Review of a minibinder against an Hpt domain-containing protein from Nitrospirota

The starting design was a 64-residue helical minibinder that met its target, an Hpt domain-containing protein from Nitrospirota, mainly through its second helix.

Target sequence: MCHSSDRIGSGAIQHGVIDVSSVVERLDPPMNVDQEQPAGISAPVDYSAALLWVDGDRALLTELVEIFLEDCPRRLHELEQAVTDGNAIMIKQSAHSLKGMVACFGAKLAQERAAEMEGLGKAGDVTNTSALLPQLQLEFARVMNCLMGADWRGMN

Starting binder sequence: PMPEERLAARLQRMLAATAKRAKRTKEAGDIVAHRAALRRFLELVGMISDTQTEIRRLIREMLQ

Modelled complex:
């Protein structure tokens, strides 16, 4: 009926992202198959997913990358400060923002690290945030380095 | 279509319009408006991604 993302959901791609049947298919992803999907390569960014979010509009994707590269360092600094201060509320808020910013680029590992940090902030578990922070910083640095590189820009 | 899909489609069309205006006019206000729209698009994508993760989790629990 109305869920037809197959209409023109230009930000939603094929039926997968918003379609109920796509959600059901994703519900049953094999535990390891996602990581083992014939991918000899585990990149920090999924350019195919990013292009799907923007319906193939490479100019738009370029602008979104520029916004991300501008904002991300500030958000990372805010998170680092919040972890140093033991401020669980700010940890949750900063991690939530970081998690949202990388979704457009299919950065699953960075999203996972940010979601884990957000969860620690929600739980008030500031002790464990110090151990997680370097891992999150590493993944976001990998995302930024990929997006600053020339490979995806040549797809313009 | 879900409300989020319709909103995303509207935002994409708005992004094209704000990009065209900012490029043509070079006015600070138009540039700021376009950049704000880009940030909102990133936020929307993040919200959709979160929602899909939560829906997937709930469906798995129901199937257990």
């Amino acid at each position: 009926m109305c869920h037809s993302s197959d209409r023109i959901g230009s930000g939603a791609i094929q039926h997968g992202v918003i379609d109920v049947s796509s959600v059901v298919e994703r519900l049953d992803p094999p535990m390891n198959v996602d990581q083992e999907q014939p991918a000899g390569i585990s990149a920090p960014v999924d350019y195919s997913a990013a292009l799907l979010w923007v319906d193939g509009d490479r100019a738009l994707l370029t602008e979104l990358v520029e916004i991300f590269l501008e904002d991300c360092p500030r958000r990372l600094h805010e998170l680092e400060q919040a972890v140093t201060d033991g401020n669980a509320i700010m940890i949750k808020q900063s991690a939530h923002s970081l998690k949202g910013m990388v979704a457009c680029f299919g950065a699953k590992l960075a999203q996972e690290r940010a979601a884990e940090m957000e969860g620690l902030g929600k739980a008030g578990d500031v002790t464990n945030t110090s151990a997680l922070l370097p891992q999150l910083q590493l993944e976001f640095a990998r995302v930024m380095n990929c997006l600053m590189g020339a490979d995806w820009r040549g797809m313009n | 279509p879900m409300p989020e899909e319709r909103l995303a489609a509207r935002l994409q069309r708005m992004l094209a319009a704000t990009a065209k205006r900012a490029k043509r006019t070079k006015e600070a206000g138009d540039i700021v408006a376009h950049r704000a729209a880009l940030r909102r698009f990133l936020e929307l994508v993040g919200m959709i991604s979160d929602t899909q993760t939560e829906i997937r989790r709930l469906i798995r629990e129901m199937l257990q």

Binder residues L38, F41, L42, V45 and I48 lay along a hydrophobic surface formed by target W53, L64, I67, A103, C104 and F105. At one end, binder R35 and R39 formed salt bridges with target acids, and binder H34 hydrogen-bonded to target E63. At the other, binder S49 hydrogen-bonded to target Q111, and binder D50 paired with target K99.

All structures and outcomes here came from comparing computed models, and none was measured. Each variant was judged against its parent, the best design up to that point. Mutations always refer to the binder.

1. A22V enlarged a first-helix alanine that had no stable contact with the target. Its predicted effect on binding was neutral, and it was not kept. The valine also made no lasting contact, although the binder shifted and its Q12 gained a hydrogen bond to the backbone of target V54.

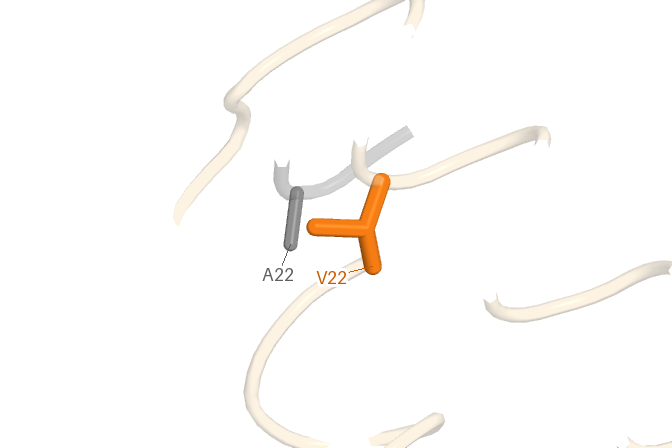
A22V, with no target residue near enough to draw; close-ups show the old side chain in gray, the new one in orange and target residues in blue. Dashes in these pictures mark polar contacts in a single prediction; the text goes by what most predictions agree on, which may be fewer bonds.

2. R39N/V45I/I55L changed three second-helix positions. R39 had lain against target I67 and paired with E70 and D71, V45 had touched target W53, A103 and C104, and I55 had no regular partner. The set was predicted to be a major setback and was dropped. The binder could not be placed reliably. Losing the arginine's charge and reach may have contributed, but the mutations could not be separated.

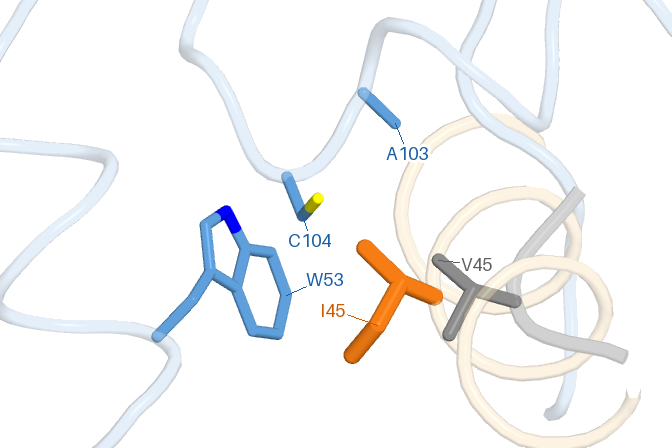
V45I with target W53, A103 and C104.

3. I48L swapped an isoleucine resting on target W53 for its isomer. In the modelled complex, the variant bound about as favorably as the parent, which stayed. Leucine kept the tryptophan contact in a shifted pose, suggesting that either branching pattern could cover this ring.

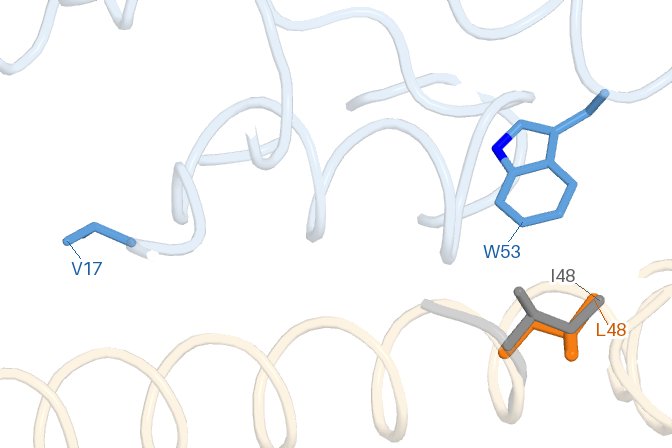
I48L with target V17 and W53.

4. R35L/V45F/I55M altered R35, which had touched target I67 and paired with E70, along with V45, beside target W53, A103 and C104, and the noncontacting I55. The binder was expected to grip far more loosely than the parent, and the set was discarded. No dependable pose emerged. A lost salt bridge and a bulky ring at position 45 were both plausible causes.

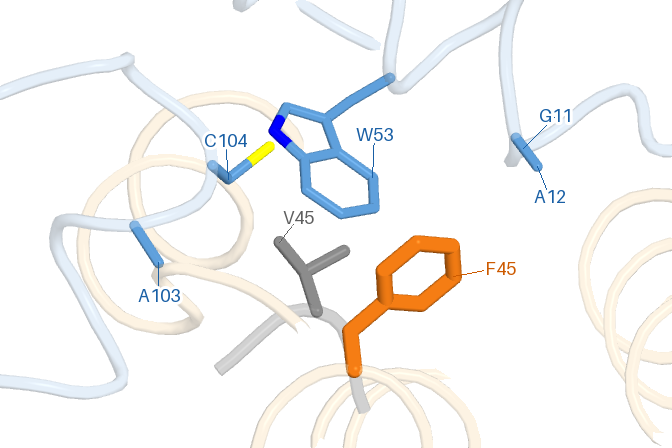
V45F with target G11, A12, W53, A103 and C104, the variant laid onto the earlier design's pose.

5. R39V/I55N/R56Y replaced R39, the partner of target I67, E70 and D71, the noncontacting I55, and R56, which had leaned on target L27. The computed effect on binding was strongly detrimental, and the parent stood. The binder's placement was uncertain. Valine and asparagine both favor helices less than the residues they replaced, so a weakened helix was one possible explanation.

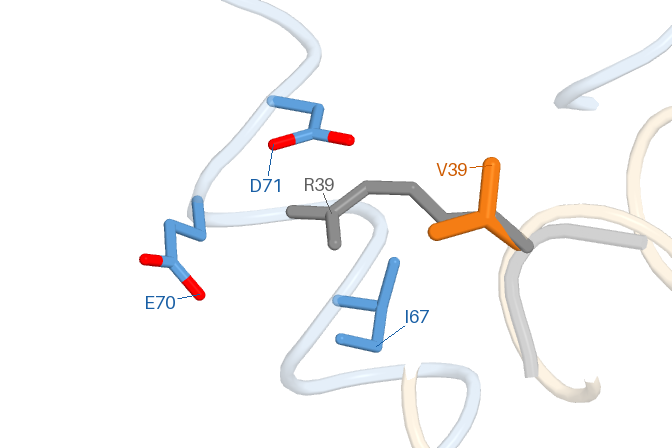
R39V with target I67, E70 and D71.

6. A9F put an aromatic ring on the first helix, where alanine had made no consistent contact. It was predicted to be a wash and was left behind. The pose moved and the ring met target D55. An acidic side chain offers little nonpolar surface, which may explain why the added contact brought no gain.

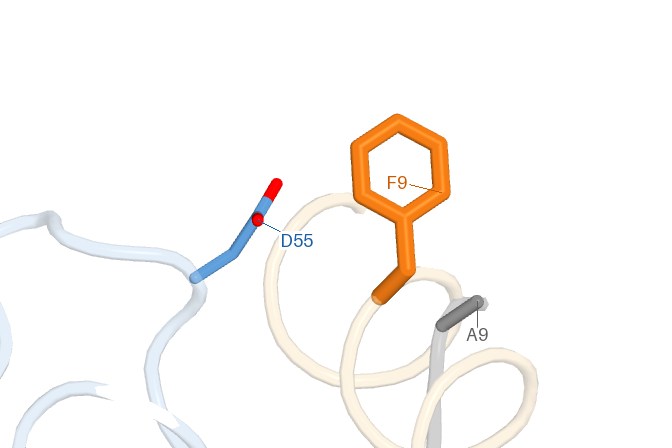
A9F with target D55, the old binder laid onto the new pose.

7. L42I changed a central leucine that had touched target L64, I67, C104 and F105. In simulation, the variant bound about as well as the parent and did not replace it. With the binder shifted, isoleucine kept target L64 and I67 but traded C104 and F105 for M101, apparently an even exchange of hydrophobic packing.

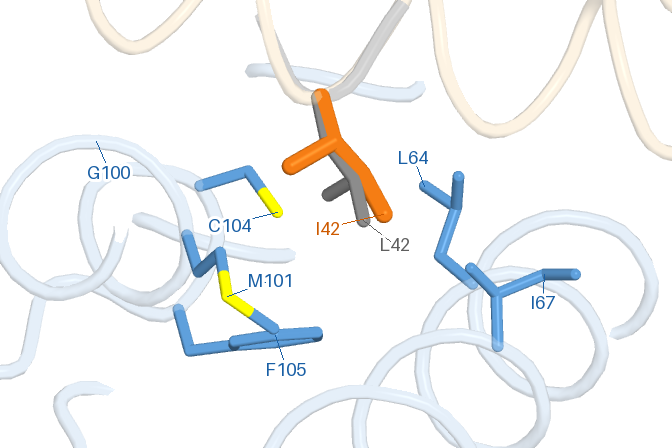
L42I with target L64, I67, G100, M101, C104 and F105.

8. R39H shortened the residue that had lain on target I67 and bridged to E70 and D71. The binder was expected to hold about as tightly as the parent, which was retained. Histidine kept target I67 and hydrogen-bonded to D71. As the pose adjusted, binder Q12 reached target V54 and binder F41 reached target W53. These salt bridges therefore seemed replaceable, though the new contacts may have compensated.

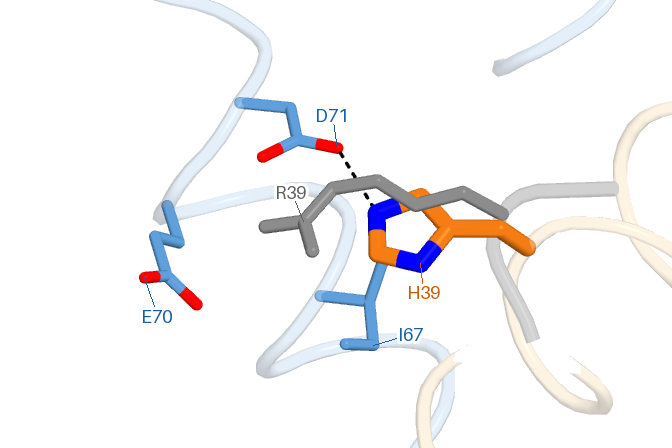
R39H with target I67, E70 and D71.

9. R35L/R39I/V45I removed both arginines facing target I67 and the neighboring acids, and enlarged the valine against target W53, A103 and C104. The predicted effect on binding was severely detrimental, and nothing was carried forward. The modelling gave no trustworthy arrangement of the complex. Leaving target E70 and D71 opposite only hydrophobic replacements was a possible cause.

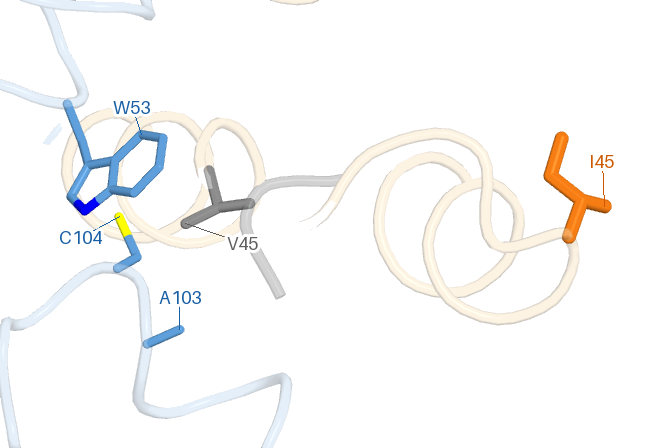
V45I with target W53, A103 and C104, the variant laid onto the earlier design's pose.

10. V45I, now alone, added a carbon to the valine touching target W53, A103 and C104. It was likely a wash for predicted binding and was not adopted. Isoleucine kept the same partners in a shifted pose. The site evidently had room for it, so this mutation by itself did not explain variants 2 and 9.

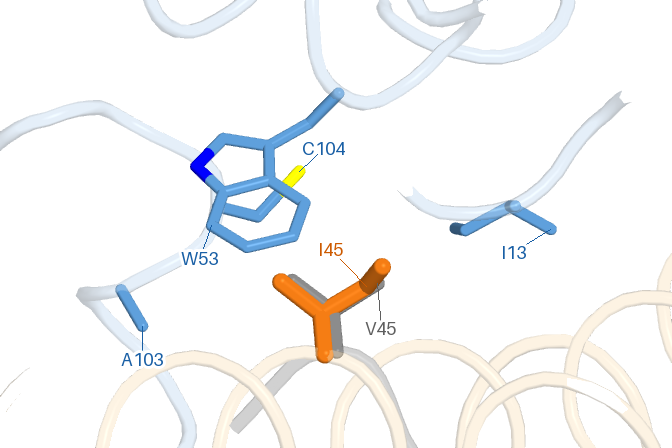
V45I with target I13, W53, A103 and C104.

11. A9Y/R35V/R60Q changed the noncontacting A9, R35 beside target I67 and E70, and R60, which had rested on target L27. The modelled variant bound far less favorably than the parent and was set aside. Its position on the target was unresolved. Position 9 had already accepted a ring, which cast more suspicion on the arginine replacements without isolating either.

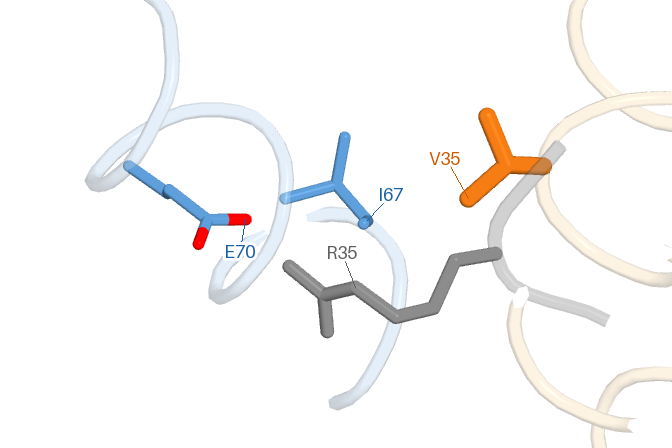
R35V with target I67 and E70, the variant laid onto the earlier design's pose.

12. A8L/Q52K/L63Q changed peripheral positions: Q52 had grazed target G16, while A8 and L63 had no persistent contacts. The binder was predicted to grip more tightly than before, and this variant became the parent. In a shifted pose, binder L8 settled on target W53, binder Q12 hydrogen-bonded to the backbone of target V54, and binder F41 gained target L60. Neither K52 nor Q63 engaged the target steadily. Extra hydrophobic coverage was a reasonable explanation, but no single mutation could be credited.

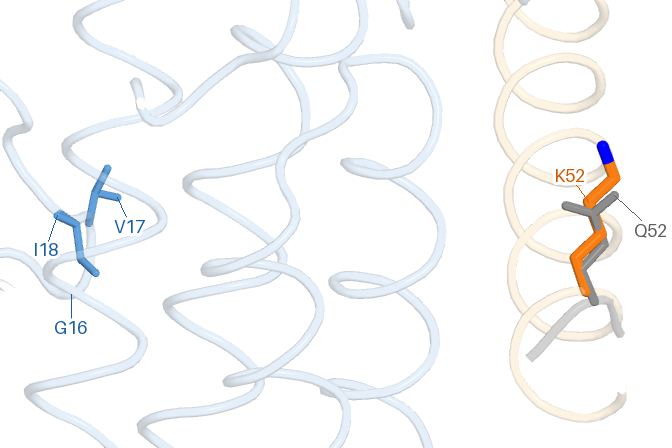
Q52K with target G16, V17 and I18.

13. E5M/L8A/I59E reverted the leucine on target W53 and changed E5 and I59, neither of which had a steady partner. The computed effect on binding was detrimental, so the parent stayed. Binder M5 touched target L52, binder A8 still reached target W53, and E59 remained unengaged, while binder F41 lost target L60. Thinner packing at positions 8 and 41 may have outweighed the methionine's contact.

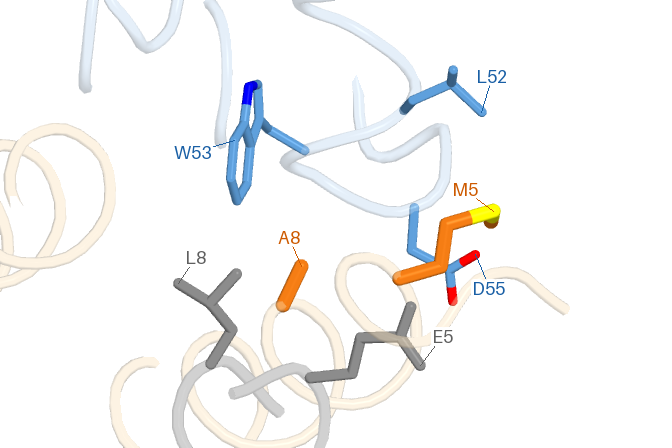
L8A and E5M with target L52, W53 and D55.

14. L8F/L42F/V45I enlarged L8 on target W53, L42 on target L64, I67, C104 and F105, and V45 on target W53, A103 and C104. The set was predicted to be a large setback and was rejected. All those contacts survived, binder F42 added target F68 and M101, and binder Q12 hydrogen-bonded to the backbone of target W53. Binder F41 lost target V54. The contacts hardly explained so large a drop, although crowding was possible.

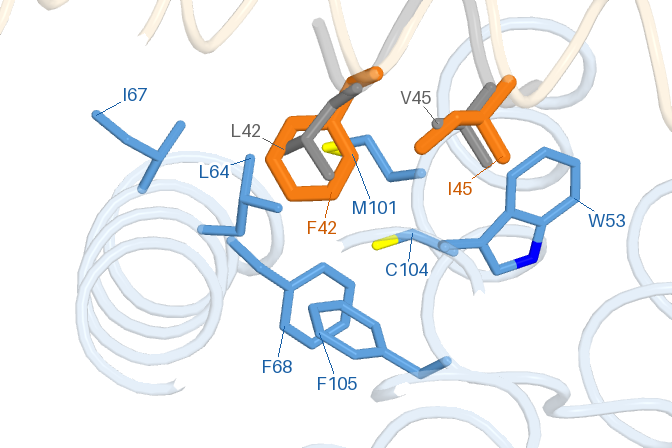
L42F and V45I with target W53, L64, I67, F68, M101, C104 and F105.

15. R35F/L38V/S49P replaced R35 at target I67 and E70, L38 against target E63, L64 and I67, and S49, the hydrogen-bond partner of target Q111. In simulation, the variant bound much less favorably than the parent and went no further. No credible pose was found. Each mutation had a possible cost: phenylalanine cannot form a salt bridge, valine has less reach, and proline disrupts helices.

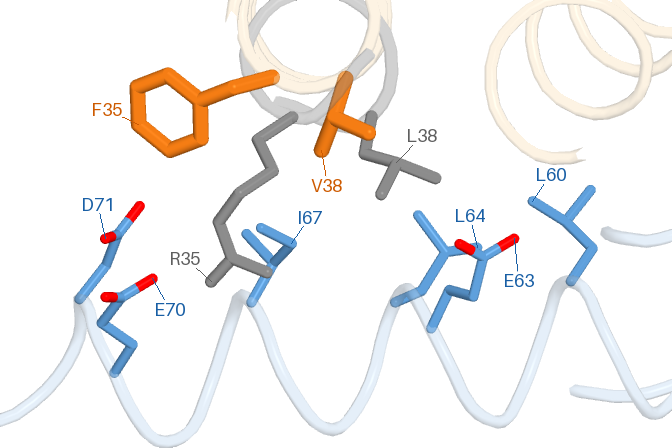
L38V and R35F with target L60, E63, L64, I67, E70 and D71, the variant laid onto the earlier design's pose.

16. L8Y/L42M/V45W changed L8 on target W53, L42 among target L64, I67, C104 and F105, and V45 beside target W53, A103 and C104. The expected grip was far looser than the parent's, and the set was dropped. Binder W45 kept the valine's partners, and binder M42 traded target F105 for F68 and M101. However, the pose moved: binder Y8 and I48 were off target W53, and binder F41 lost target V54 and L60. The tryptophan may have propped the surfaces apart.

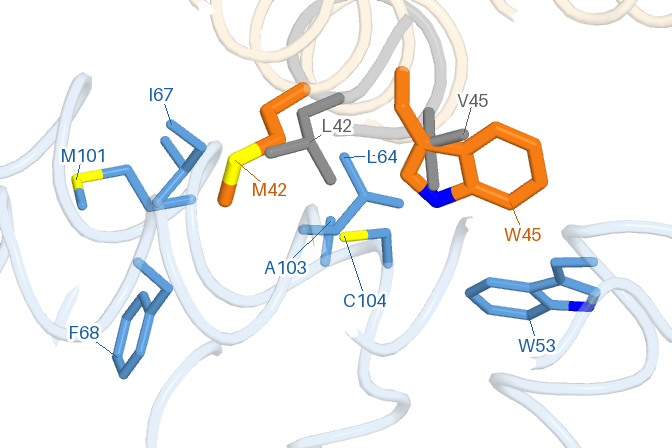
L42M and V45W with target W53, L64, I67, F68, M101, A103 and C104.

17. A22V was tried again, now alongside A8L/Q52K/L63Q, at an alanine that still lacked a stable contact. Its predicted effect on binding was favorable, and the variant became the parent. Valine only brushed target L60 and E63, but the binder repositioned. Its E5 met target V23 and formed a salt bridge with R26, and its L15 moved from target L60 to W53. Binder L8 left target W53, and binder Q12 lost its bond to target V54. Since A22V had been neutral in variant 1, the gain probably came from a reseating that depended on the other mutations.

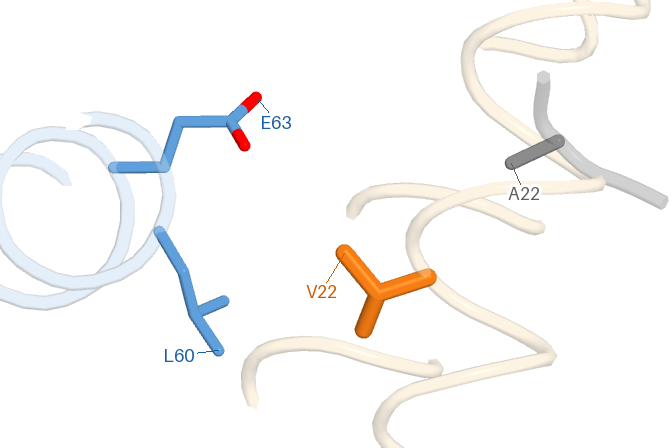
A22V with target L60 and E63, the old binder laid onto the new pose.

18. K26R/R39L/I55L changed K26, which in this parent paired with target E63, and I55, which now touched target L27. It also replaced R39, which lay on target I67 and paired with E70 and D71, close to the like-charged R74. The set was predicted to be a wash and was not kept. Binder R26 retained the salt bridge, L55 kept target L27, and L39 kept only target I67. Binder V22 and Q63 gained packing on target L60 and V20, respectively, while binder I59 lost target V20. Relief of repulsion from target R74 may have helped offset the lost salt bridges.

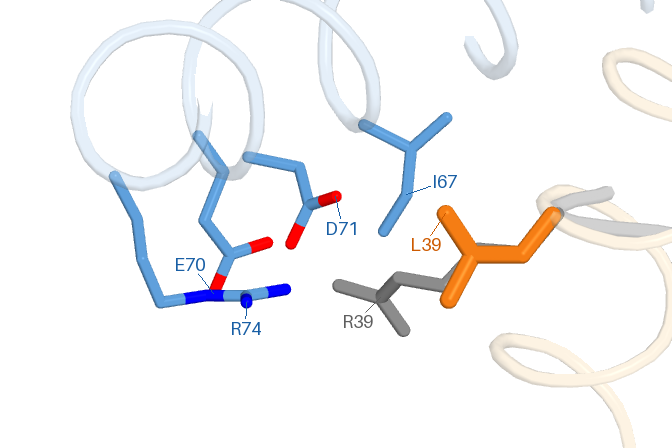
R39L with target I67, E70, D71 and R74.

The best design was variant 17, carrying A8L/A22V/Q52K/L63Q. It had a confidently modelled interface and was predicted to bind far better than the start.

Final binder sequence: PMPEERLLARLQRMLAATAKRVKRTKEAGDIVAHRAALRRFLELVGMISDTKTEIRRLIREMQQ

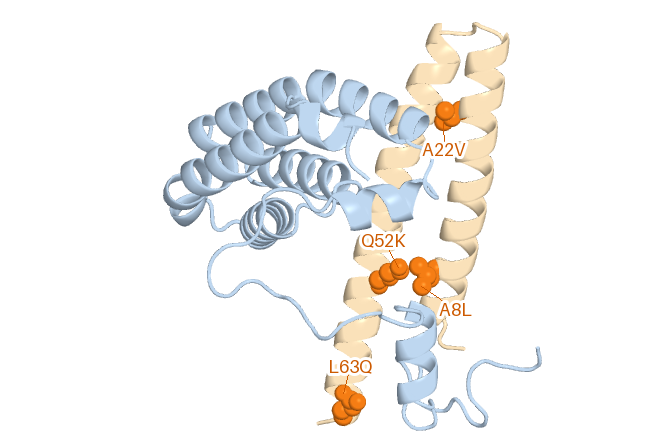
The final complex, with the target in pale blue, the binder in pale orange and side chains that differ from the start as orange spheres.

The predictions favored keeping the hydrophobic face of the binder's second helix: L38 and L42 against target L64 and I67, F41 against V54, L60 and L64, and V45 and I48 against W53. Moderate aliphatic side chains suited positions 42, 45 and 48, where leucine or isoleucine swaps were neutral. The gains came from mutations outside this core, accompanied by shifts in pose. In the final model, binder L15 also covered target W53, and binder I55, I59 and M62 packed on target residues between H15 and L27.

Around that core, the best model matched charges: binder E5 with target R26, K26 with E63, R35 with E70, D50 with K99 and R56 with D28. Binder H34 and S49 supplied hydrogen bonds to target E63 and Q111. Arginine was the cautious choice at position 35, since every variant replacing it fared far worse, though none changed it alone. Position 39 was more permissive, accepting histidine or, with accompanying mutations, leucine, both of which still touched target I67.

The predictions disfavored combinations that put aromatic bulk at position 42 or 45, stripped both arginines at 35 and 39, or placed proline in the contact helix. Extra contacts alone did not ensure better predicted binding, and a mutation that was neutral in one parent could be favored in another.